# Minibinder substitutions against a Dokdonella pre-peptidase

The target is a pre-peptidase from Dokdonella.

Target sequence: MTRVHSMTCRLAAACLFGSFAGATLAQTCGSPLPLPPGGMVETTSCGQMFDGGAVSGPGAVLDFTLEHPSSVTFGVFASQFTPSVCVLPAGDCGTGTCIATGDAGRPASVDPLPEGSYWVIVTASPFDAPGACGLFELVNDTQAADTILADGFD

Starting binder sequence: QINYDAAMSVEEKKEIFIKEADYYIKNGKSTPKKTIKIFIVFLKHQAKNPKLKEVLEKLIAKLEKVVAQ

Predicted complex (target, then binder):
């Protein structure tokens, strides 16, 4: 509990509070980046570390909210790493089973995806180098389902 | 698979987008429609750059014909 321990802890804590406030807000489970239906994001997957389960390695967490059941396709475009996409219910930080998966050659698609909030997680393919991450663009094609048919009577 | 980086020059982007679009135009029957559709969505976002707009609108029109088949 001397000067060396106190200085190391204080520097790390100060960096985490003061210097890394923006990094802790960068597309993590604690601060997902909004992805509007029909929208696009450009960001980095060099952020949140995932320890296995549905995803592993560095990744980005996007918050995708639907107000209606929809047909949804996600496409990811990157050159610095081979991207992989996992769609989960909002609040699942990469531990459950992906509702849909995709990669650079096969987009993630769900028809229909019910209304609600989802986390779209971008990581590197398991066949990429360990710790691979980088800049990517993610787009979605979202088409509202026919609500007449979705109401059961209609 | 397209190897795209947002930091690429306009000319590098044109070359990569033309190459990928030409692949889908040639191989439209053997390519899943959702793969082509999501690339069209991506190109529409890229076409907001005025330096890319004219080239990309032409590619988008061709790709929409491929998907319609």
């Amino acid at each position: 509990m001397t000067r060396v321990h106190s200085m190391t802890c204080r520097l790390a804590a100060a960096c985490l509070f003061g210097s890394f406030a923006g990094a802790t807000l960068a597309q993590t489970c604690g601060s997902p980046l909004p992805l509007p239906p029909g929208g696009m994001v450009e960001t980095t997957s060099c952020g949140q570390m995932f320890d296995g389960g549905a995803v592993s390695g560095p990744g980005a967490v996007l918050d995708f909210t639907l107000e209606h059941p929809s047909s949804v396709t996600f496409g990811v475009f990157a050159s610095q790493f081979t991207p992989s996409v996992c769609v989960l219910p909002a609040g699942d930080c990469g531990t459950g089973t992906c509702i849909a998966t995709g990669d650079a050659g096969r987009p993630a698609s769900v028809d229909p995806l019910p209304e609600g909030s989802y986390w779209v997680i971008v990581t590197a393919s398991p066949f990429d180098a360990p710790g691979a991450c980088g800049l990517f663009e993610l787009v979605n094609d979202t088409q509202a389902a026919d609500t007449i048919l979705a109401d059961g009577f209609d | 698979q397209i190897n795209y980086d947002a930091a690429m020059s306009v000319e590098e982007k044109k070359e990569i987008f033309i190459k990928e679009a030409d692949y889908y135009i040639k191989n439209g029957k053997s390519t899943p429609k959702k793969t082509i559709k999501i690339f069209i969505v991506f190109l529409k976002h890229q076409a907001k750059n005025p330096k890319l707009k004219e080239v990309l609108e032409k590619l988008i029109a061709k790709l929409e014909k491929v998907v319609a088949q």

All structures and binding changes described here are computed predictions, not experimental observations.

## 1. p.Phe42Ile

Phe42, in the binder's second helix, rests against target Phe77, Glu137 and Val139. Per the prediction, p.Phe42Ile severely compromises binding relative to the parent, the best design so far.

Ile42 reaches only Val139, and the binder shifts: its Ile16 and Phe17 meet target Phe77, and its Lys13 forms a salt bridge with target Glu42. A shorter, branched side chain probably cannot span the strands that the ring covers. The starting design remains the parent.

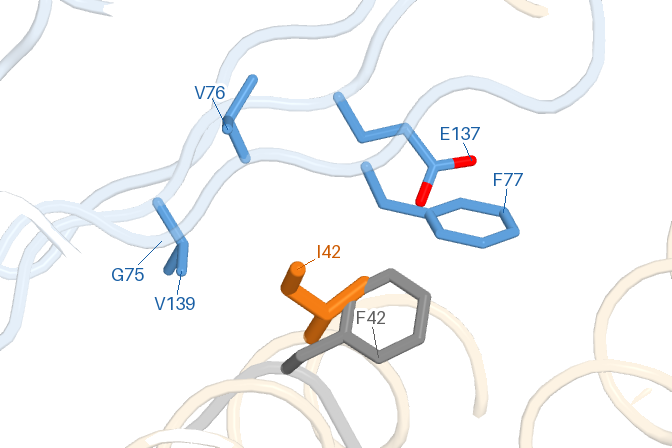
The p.Phe42Ile site, with the old side chain in gray, the new one in orange and target residues, including Phe77, Glu137 and Val139, in blue. Only one of the repeated predictions is pictured each time, with dashes for its possible hydrogen bonds; a bond that most other predictions lack is treated as absent in the text.

## 2. p.His45Arg

Binder His45, a helical turn further on, lies against target Gly39, Met40 and Val139. In the presence of p.His45Arg, modelled binding appears greatly diminished.

Arg45 keeps only the Met40 contact. A compact ring seems to fit this spot better than a long, flexible, charged chain, and histidine stays.

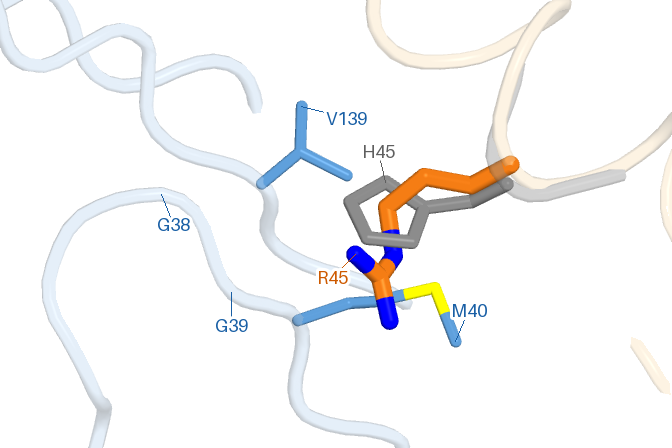
Substitution p.His45Arg beside target Gly38, Gly39, Met40 and Val139.

## 3. p.Ile38Thr

Ile38, also in binder helix 2, nestles among target Thr73, Phe74, Gly75, Pro107, Val139, Asn140 and Asp141. Candidate p.Ile38Thr behaves in the model as a badly compromised binder.

Thr38 touches just Thr73 and Gly75. Glycine leaves room on a strand's surface for a partner's side chain, and the smaller, more polar threonine likely underfills that space. The parent is unchanged.

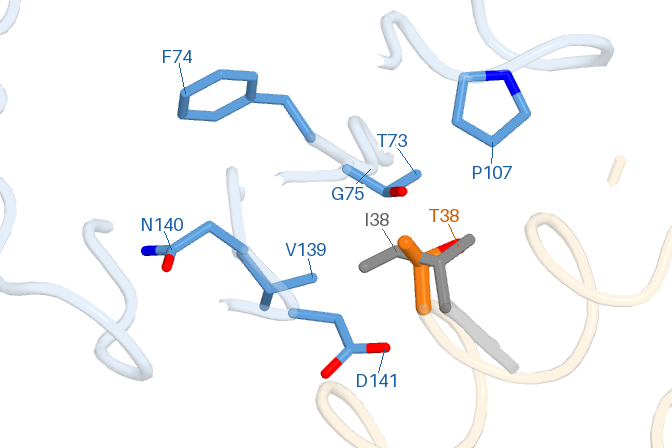
Substitution p.Ile38Thr among target Thr73, Gly75, Pro107 and Val139.

## 4. p.Ile38Asn

This candidate puts an amide in place of binder Ile38, which lies between the target strands bearing Gly75 and Val139. Carrying p.Ile38Asn, the design is predicted to bind far more weakly than the parent.

The binder cannot be placed reliably, so its contacts are unknown. Plausibly, burying an amide without suitable hydrogen-bond partners is costly here. Isoleucine is retained.

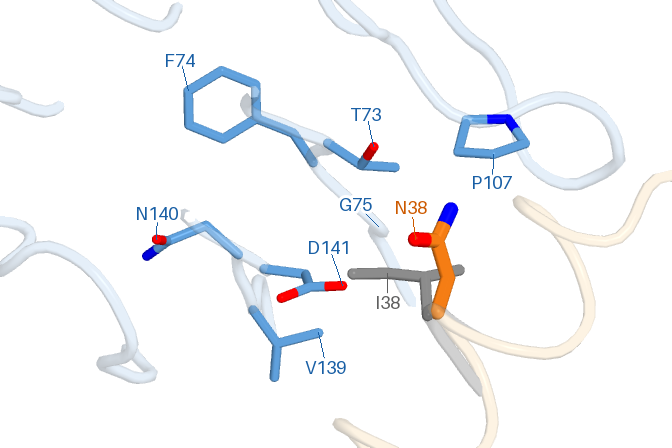
Substitution p.Ile38Asn laid onto the parent's pose, with target Thr73, Gly75, Pro107 and Val139.

## 5. p.Lys34Gly

Lys34, earlier in binder helix 2, hydrogen-bonds to target Ser109. The prediction classes p.Lys34Gly as strongly affinity-reducing.

Gly34 only grazes target Pro107, and binder Ile38 loses touch with target Asn140 and Asp141. The missing hydrogen bond and glycine's tendency to loosen helices may both contribute. The substitution is dropped.

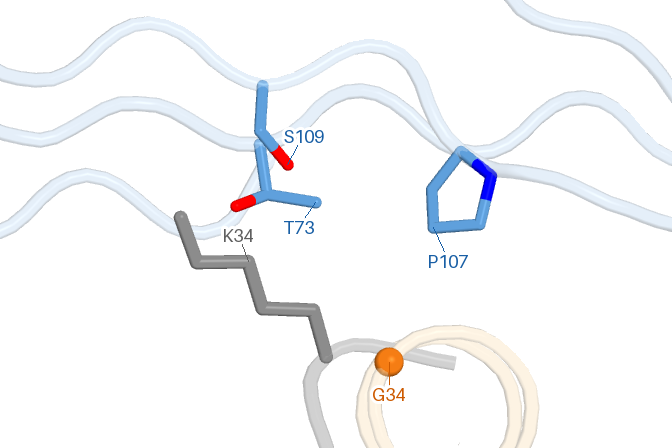
Substitution p.Lys34Gly near target Thr73, Pro107 and Ser109.

## 6. p.Ile38Leu

Binder Ile38, whose target contacts stretch from Pro107 across Gly75 to Asp141, is exchanged for its isomer. According to the model, p.Ile38Leu sharply impairs binding.

Leu38 keeps every partner except Asp141, while binder His45 parts from target Val139. These modest changes do not explain so large a drop, though the site may need isoleucine's particular branching. The parent stands.

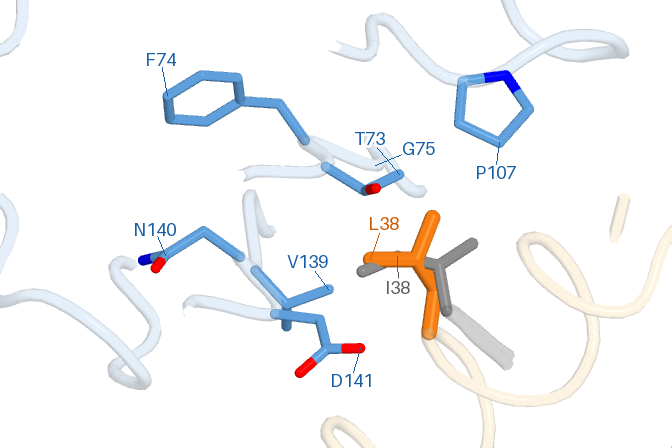
Substitution p.Ile38Leu among target Thr73, Gly75, Val139 and Asp141.

## 7. p.Val41Asn

Val41 in binder helix 2 sits against target Val139 and Asp141. With p.Val41Asn present, computed binding is much reduced.

Asn41 merely brushes target Val139, Asn140 and Asp141, and binder His45 again leaves Val139. A polar amide is probably a poor replacement for nonpolar packing between two valines, and the binder keeps Val41.

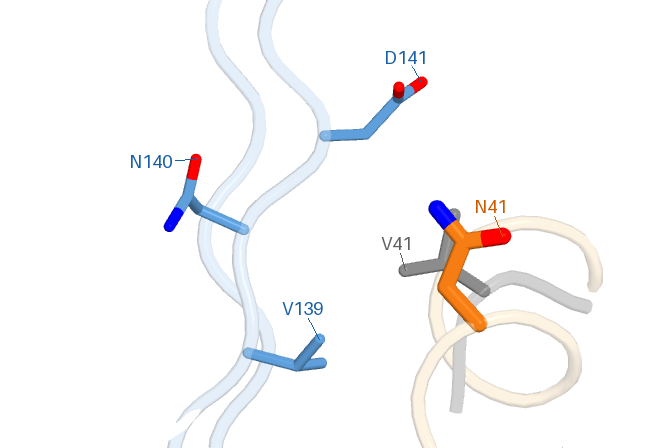
Substitution p.Val41Asn opposite target Val139, Asn140 and Asp141.

## 8. p.Lys34Ile

A branched hydrocarbon replaces binder Lys34, the hydrogen-bond partner of target Ser109. Candidate p.Lys34Ile is modelled as a poorer binder than the parent.

Ile34 leans on target Thr73 and Pro107 but cannot bond to Ser109. That packing may explain why it suffers less than glycine, yet it apparently does not make up for the polar contact. Lysine stays.

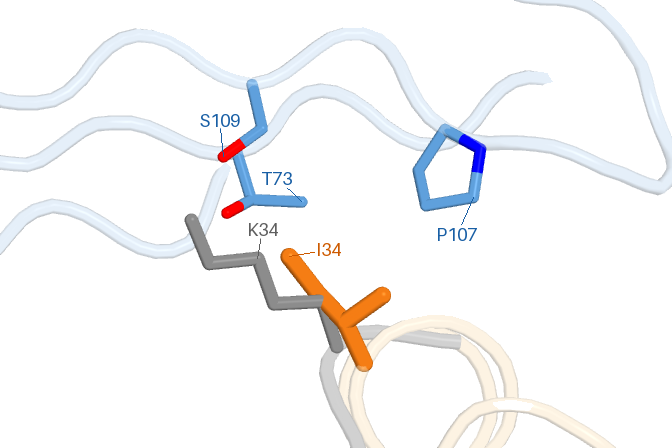
Substitution p.Lys34Ile near target Thr73, Pro107 and Ser109.

## 9. p.Ala6Pro

Ala6, in the binder's N-terminal loop, contacts target Glu42. Carrying p.Ala6Pro, the design is expected to bind more strongly than the parent.

Pro6 keeps Glu42 and adds target Leu135, while binder Tyr4 gains contact with target Phe77. The proline ring offers more nonpolar surface and restricts the backbone, which may hold the loop in a shape that suits the target. This candidate becomes the parent.

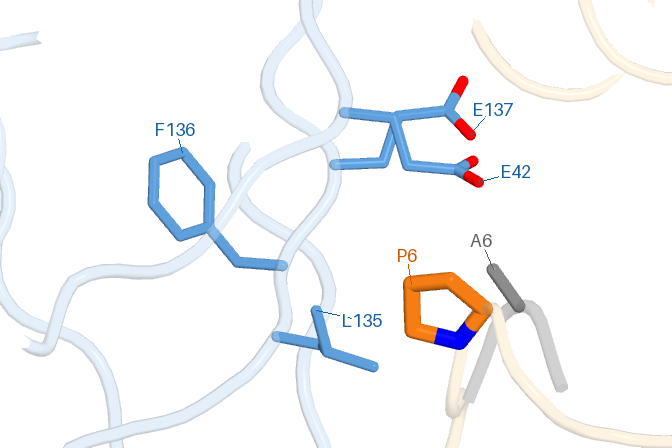
Substitution p.Ala6Pro beside target Glu42, Leu135, Phe136 and Glu137.

## 10. p.Val41Lys

On the new parent, a positive charge replaces binder Val41, which touches target Val139 and Asp141. The model places p.Val41Lys among the strongly affinity-reducing substitutions.

Lys41 lies against target Gly38 and Val139 and makes no salt bridge with Asp141. Binder Ile38 also loses target Phe74. Taken with the asparagine result, this suggests a need for a compact nonpolar residue, despite the nearby acid. Valine is retained.

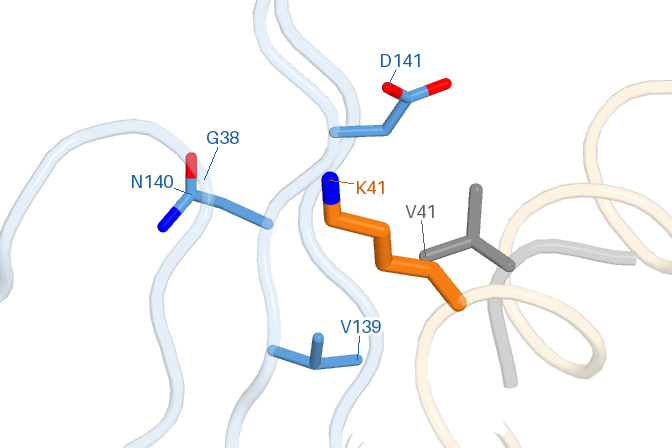
Substitution p.Val41Lys with target Gly38, Val139, Asn140 and Asp141.

## 11. p.Phe42Thr

Binder Phe42, which bridges target Phe77, Glu137 and Val139, becomes a small polar residue. Per the prediction, p.Phe42Thr weakens binding.

Thr42 retains only Phe77. The binder's loop gains hydrogen bonds, from Tyr4 to target Ala78 and from Asp5 to target Ser79, but these seem not to offset the loss. As with isoleucine, the likely problem is insufficient reach, and the ring stays.

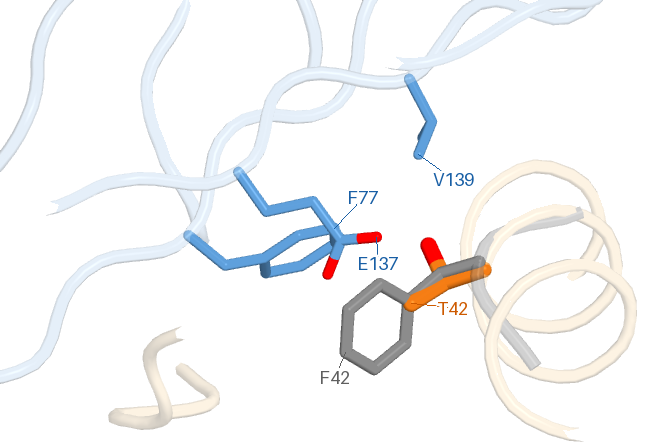
Substitution p.Phe42Thr facing target Phe77, Glu137 and Val139.

## 12. p.Thr35Ser

Thr35 in binder helix 2 makes only glancing contact with target Pro107. In the presence of p.Thr35Ser, predicted binding appears essentially unaffected.

Ser35 skims target Gly105 and Pro107, and binder Lys34 gains packing against target Ser109. Threonine's methyl group probably contributes little at this edge of the interface. The substitution is not carried forward.

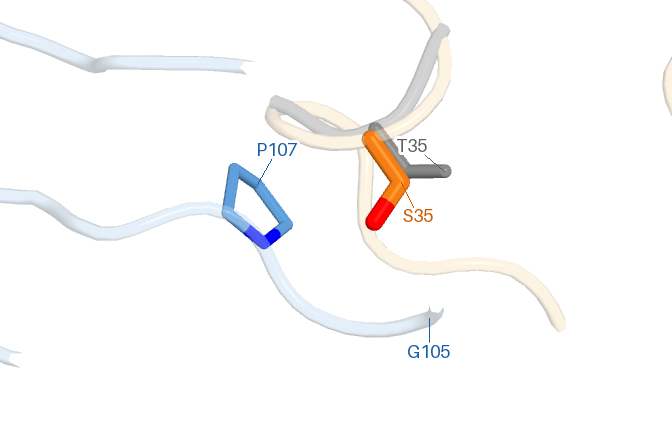
Substitution p.Thr35Ser near target Gly105 and Pro107.

## 13. p.Gln46His

Gln46, late in binder helix 2, hydrogen-bonds to target Glu137. Candidate p.Gln46His behaves in the model as an improved binder.

His46 bonds to the same glutamate. Elsewhere, binder Asp5, Pro6 and Phe39 gain packing against target Gln80, Glu137 and Phe77, respectively, while binder His45 loses target Val139. The stiffer imidazole may make the hydrogen bond at a lower cost in flexibility and let the interface settle. This candidate, with both Pro6 and His46, becomes the parent.

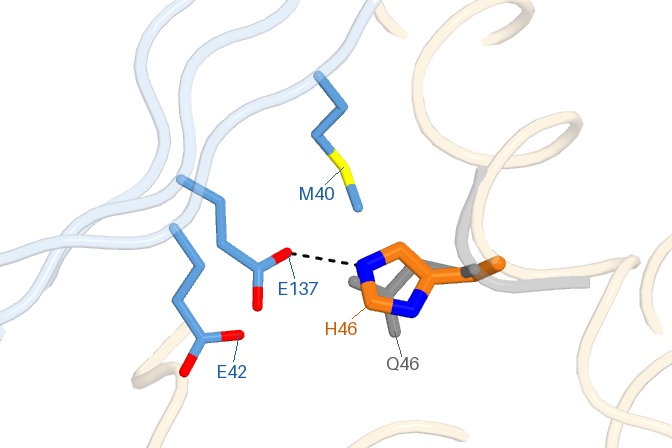
Substitution p.Gln46His beside target Met40, Glu42 and Glu137.

## 14. p.Ile2Tyr

Ile2, near the binder's N-terminus, rests on target Phe77. Carrying p.Ile2Tyr, the design is predicted to bind about as well as the parent.

Tyr2 finds no lasting contact with the target. The isoleucine contact therefore looks dispensable, perhaps because binder Tyr4, Phe39 and Phe42 already surround Phe77. The parent is kept.

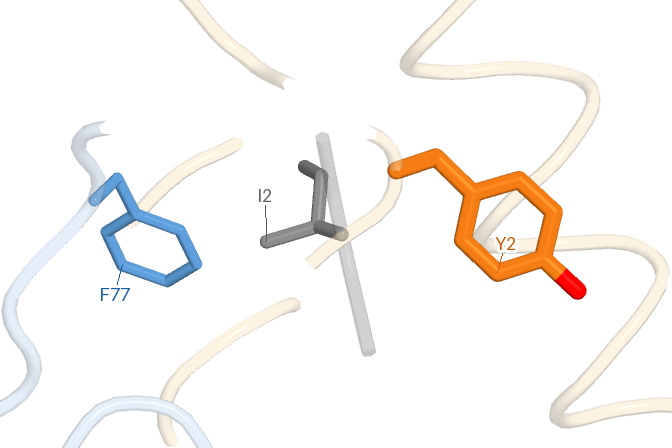
Substitution p.Ile2Tyr with target Phe77.

## 15. p.Tyr4Leu

Tyr4 in the binder's loop lies against target Phe77 and Glu137, hydrogen-bonds to Glu137, and pairs through its backbone with target Ser79. The computed classification of p.Tyr4Leu is strongly affinity-reducing.

Leu4 keeps just a backbone hydrogen bond to Ser79. Its neighbours suffer too: binder Asp5 loses target Gln80, and binder Pro6 loses target Glu42. The aromatic ring probably anchors this whole stretch of loop, and leucine is not adopted.

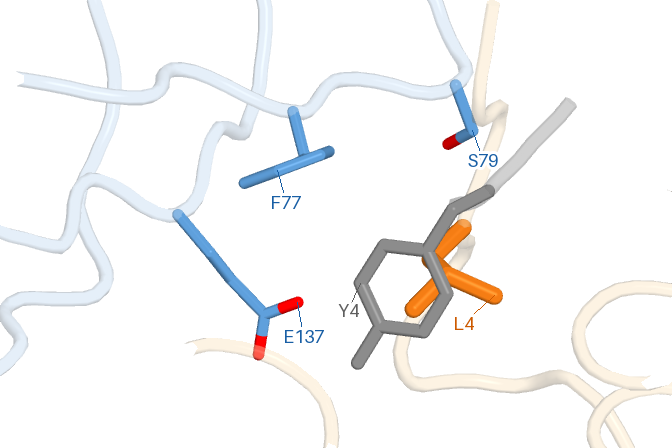
Substitution p.Tyr4Leu among target Phe77, Ser79 and Glu137.

## 16. p.Phe39Trp

Phe39 in binder helix 2 meets target Phe77. According to the model, p.Phe39Trp is roughly neutral for binding.

Trp39 still contacts Phe77 but gains no new partner, while binder Gln1 and Ile38 lose target Ala104 and Pro107, respectively. There seems to be room for the larger ring but no net benefit from it. Phenylalanine stays.

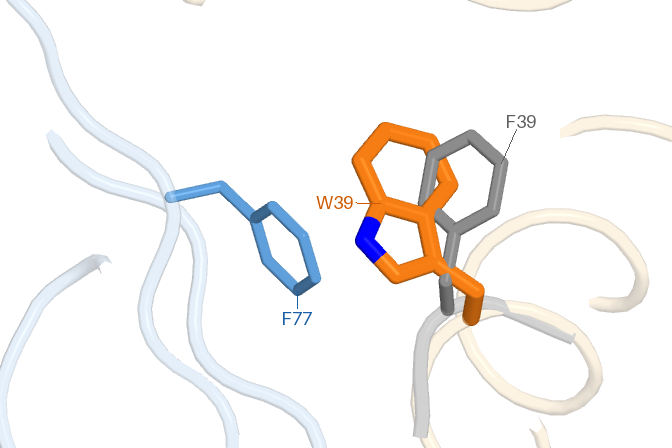
Substitution p.Phe39Trp next to target Phe77.

## 17. p.Gln1Ser

The binder's first residue, Gln1, touches target Ala104. With p.Gln1Ser present, modelled binding is about the same as the parent's.

Ser1 only brushes target Ala104 and Gly105. Chain ends are often mobile, which may be why trimming this contact matters little. The parent is unchanged.

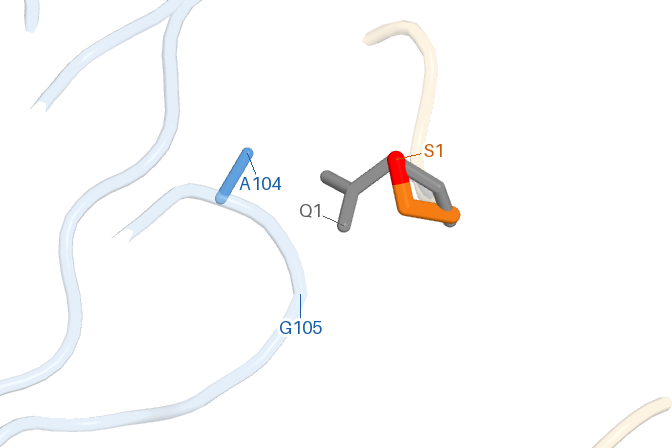
Substitution p.Gln1Ser near target Ala104 and Gly105.

## 18. p.Tyr4Phe

This substitution removes the hydroxyl from binder Tyr4, which contacts target Phe77 and hydrogen-bonds to target Ser79 and Glu137. Candidate p.Tyr4Phe is modelled as a binder roughly equivalent to the parent.

Phe4 preserves the packing against Phe77 and Glu137 and the backbone bonds to Ser79. The hydrogen bond to Glu137 disappears, as does binder Phe39's contact with Phe77. Set beside the leucine result, this suggests that the ring matters much more than the hydroxyl. Tyrosine is retained.

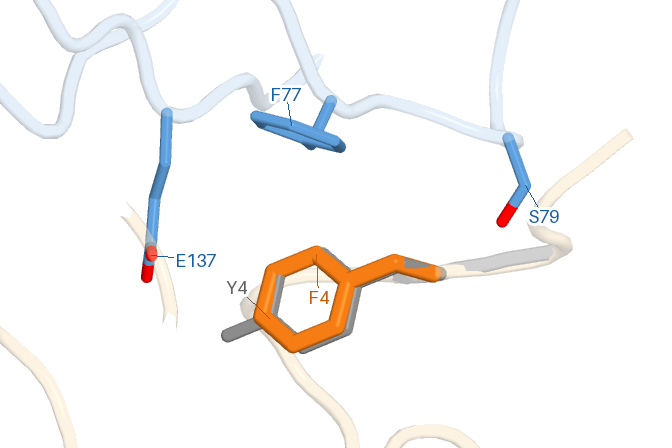
Substitution p.Tyr4Phe among target Phe77, Ser79 and Glu137.

## 19. p.Asp5Gln

Asp5 in the binder's loop sits against target Gln80 and hydrogen-bonds to it. Carrying p.Asp5Gln, the design is expected to bind far more weakly than the parent.

Gln5 bonds to target Ser79 instead, and binder Tyr4 comes off target Phe77. The longer, uncharged side chain may draw the loop out of position, although the effects of length and charge cannot be separated here. Aspartate stays.

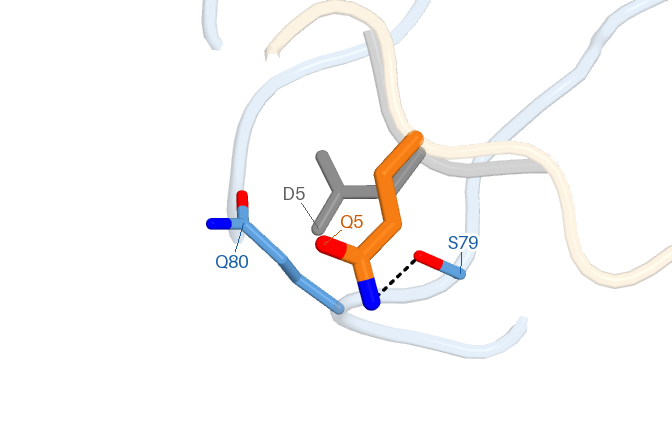
Substitution p.Asp5Gln beside target Ser79 and Gln80.

## The best design

The top-ranked design is candidate 13, p.Ala6Pro/p.Gln46His relative to the start. It is predicted to bind far better than the starting design, and its interface is modelled with confidence.

Final binder sequence: QINYDPAMSVEEKKEIFIKEADYYIKNGKSTPKKTIKIFIVFLKHHAKNPKLKEVLEKLIAKLEKVVAQ

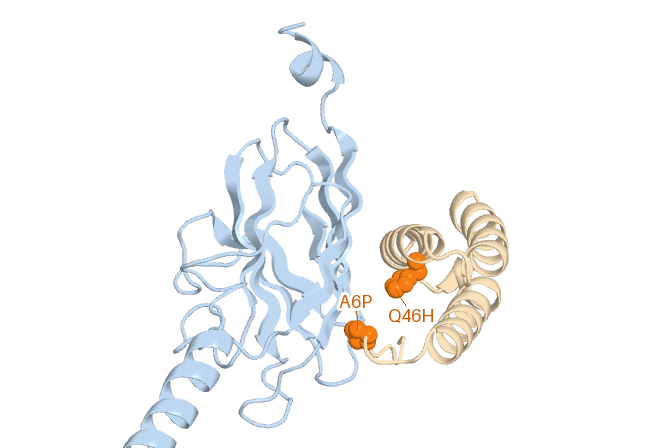
The whole final complex, with the target in pale blue, the binder in pale orange and the side chains from p.Ala6Pro/p.Gln46His as orange spheres.

## What this target wants from a binder

The predictions favor a helix that lays closely fitted nonpolar side chains across the target's strands. On the binder, that means isoleucine at 38 over target Gly75, valine at 41 against target Val139, and phenylalanine at 42 spanning target Phe77, Glu137 and Val139. Around this core they favor lysine at 34 bonding to target Ser109, histidine at 45 beside target Gly39 and Met40, and histidine at 46 bonding to Glu137.

In the binder's N-terminal loop, they favor an aromatic ring at 4 with its backbone paired to target Ser79, aspartate at 5 facing target Gln80, and proline at 6 against target Glu42 and Leu135. Binder positions 1, 2, 35 and 39 each tolerate the one substitution tried.

The predictions argue against smaller or more polar residues in the helical core, and even against leucine at 38. They also disfavor long positive side chains at 41 or 45, glycine or isoleucine at 34, glutamine at 5, and loss of the aromatic ring at 4 or 42.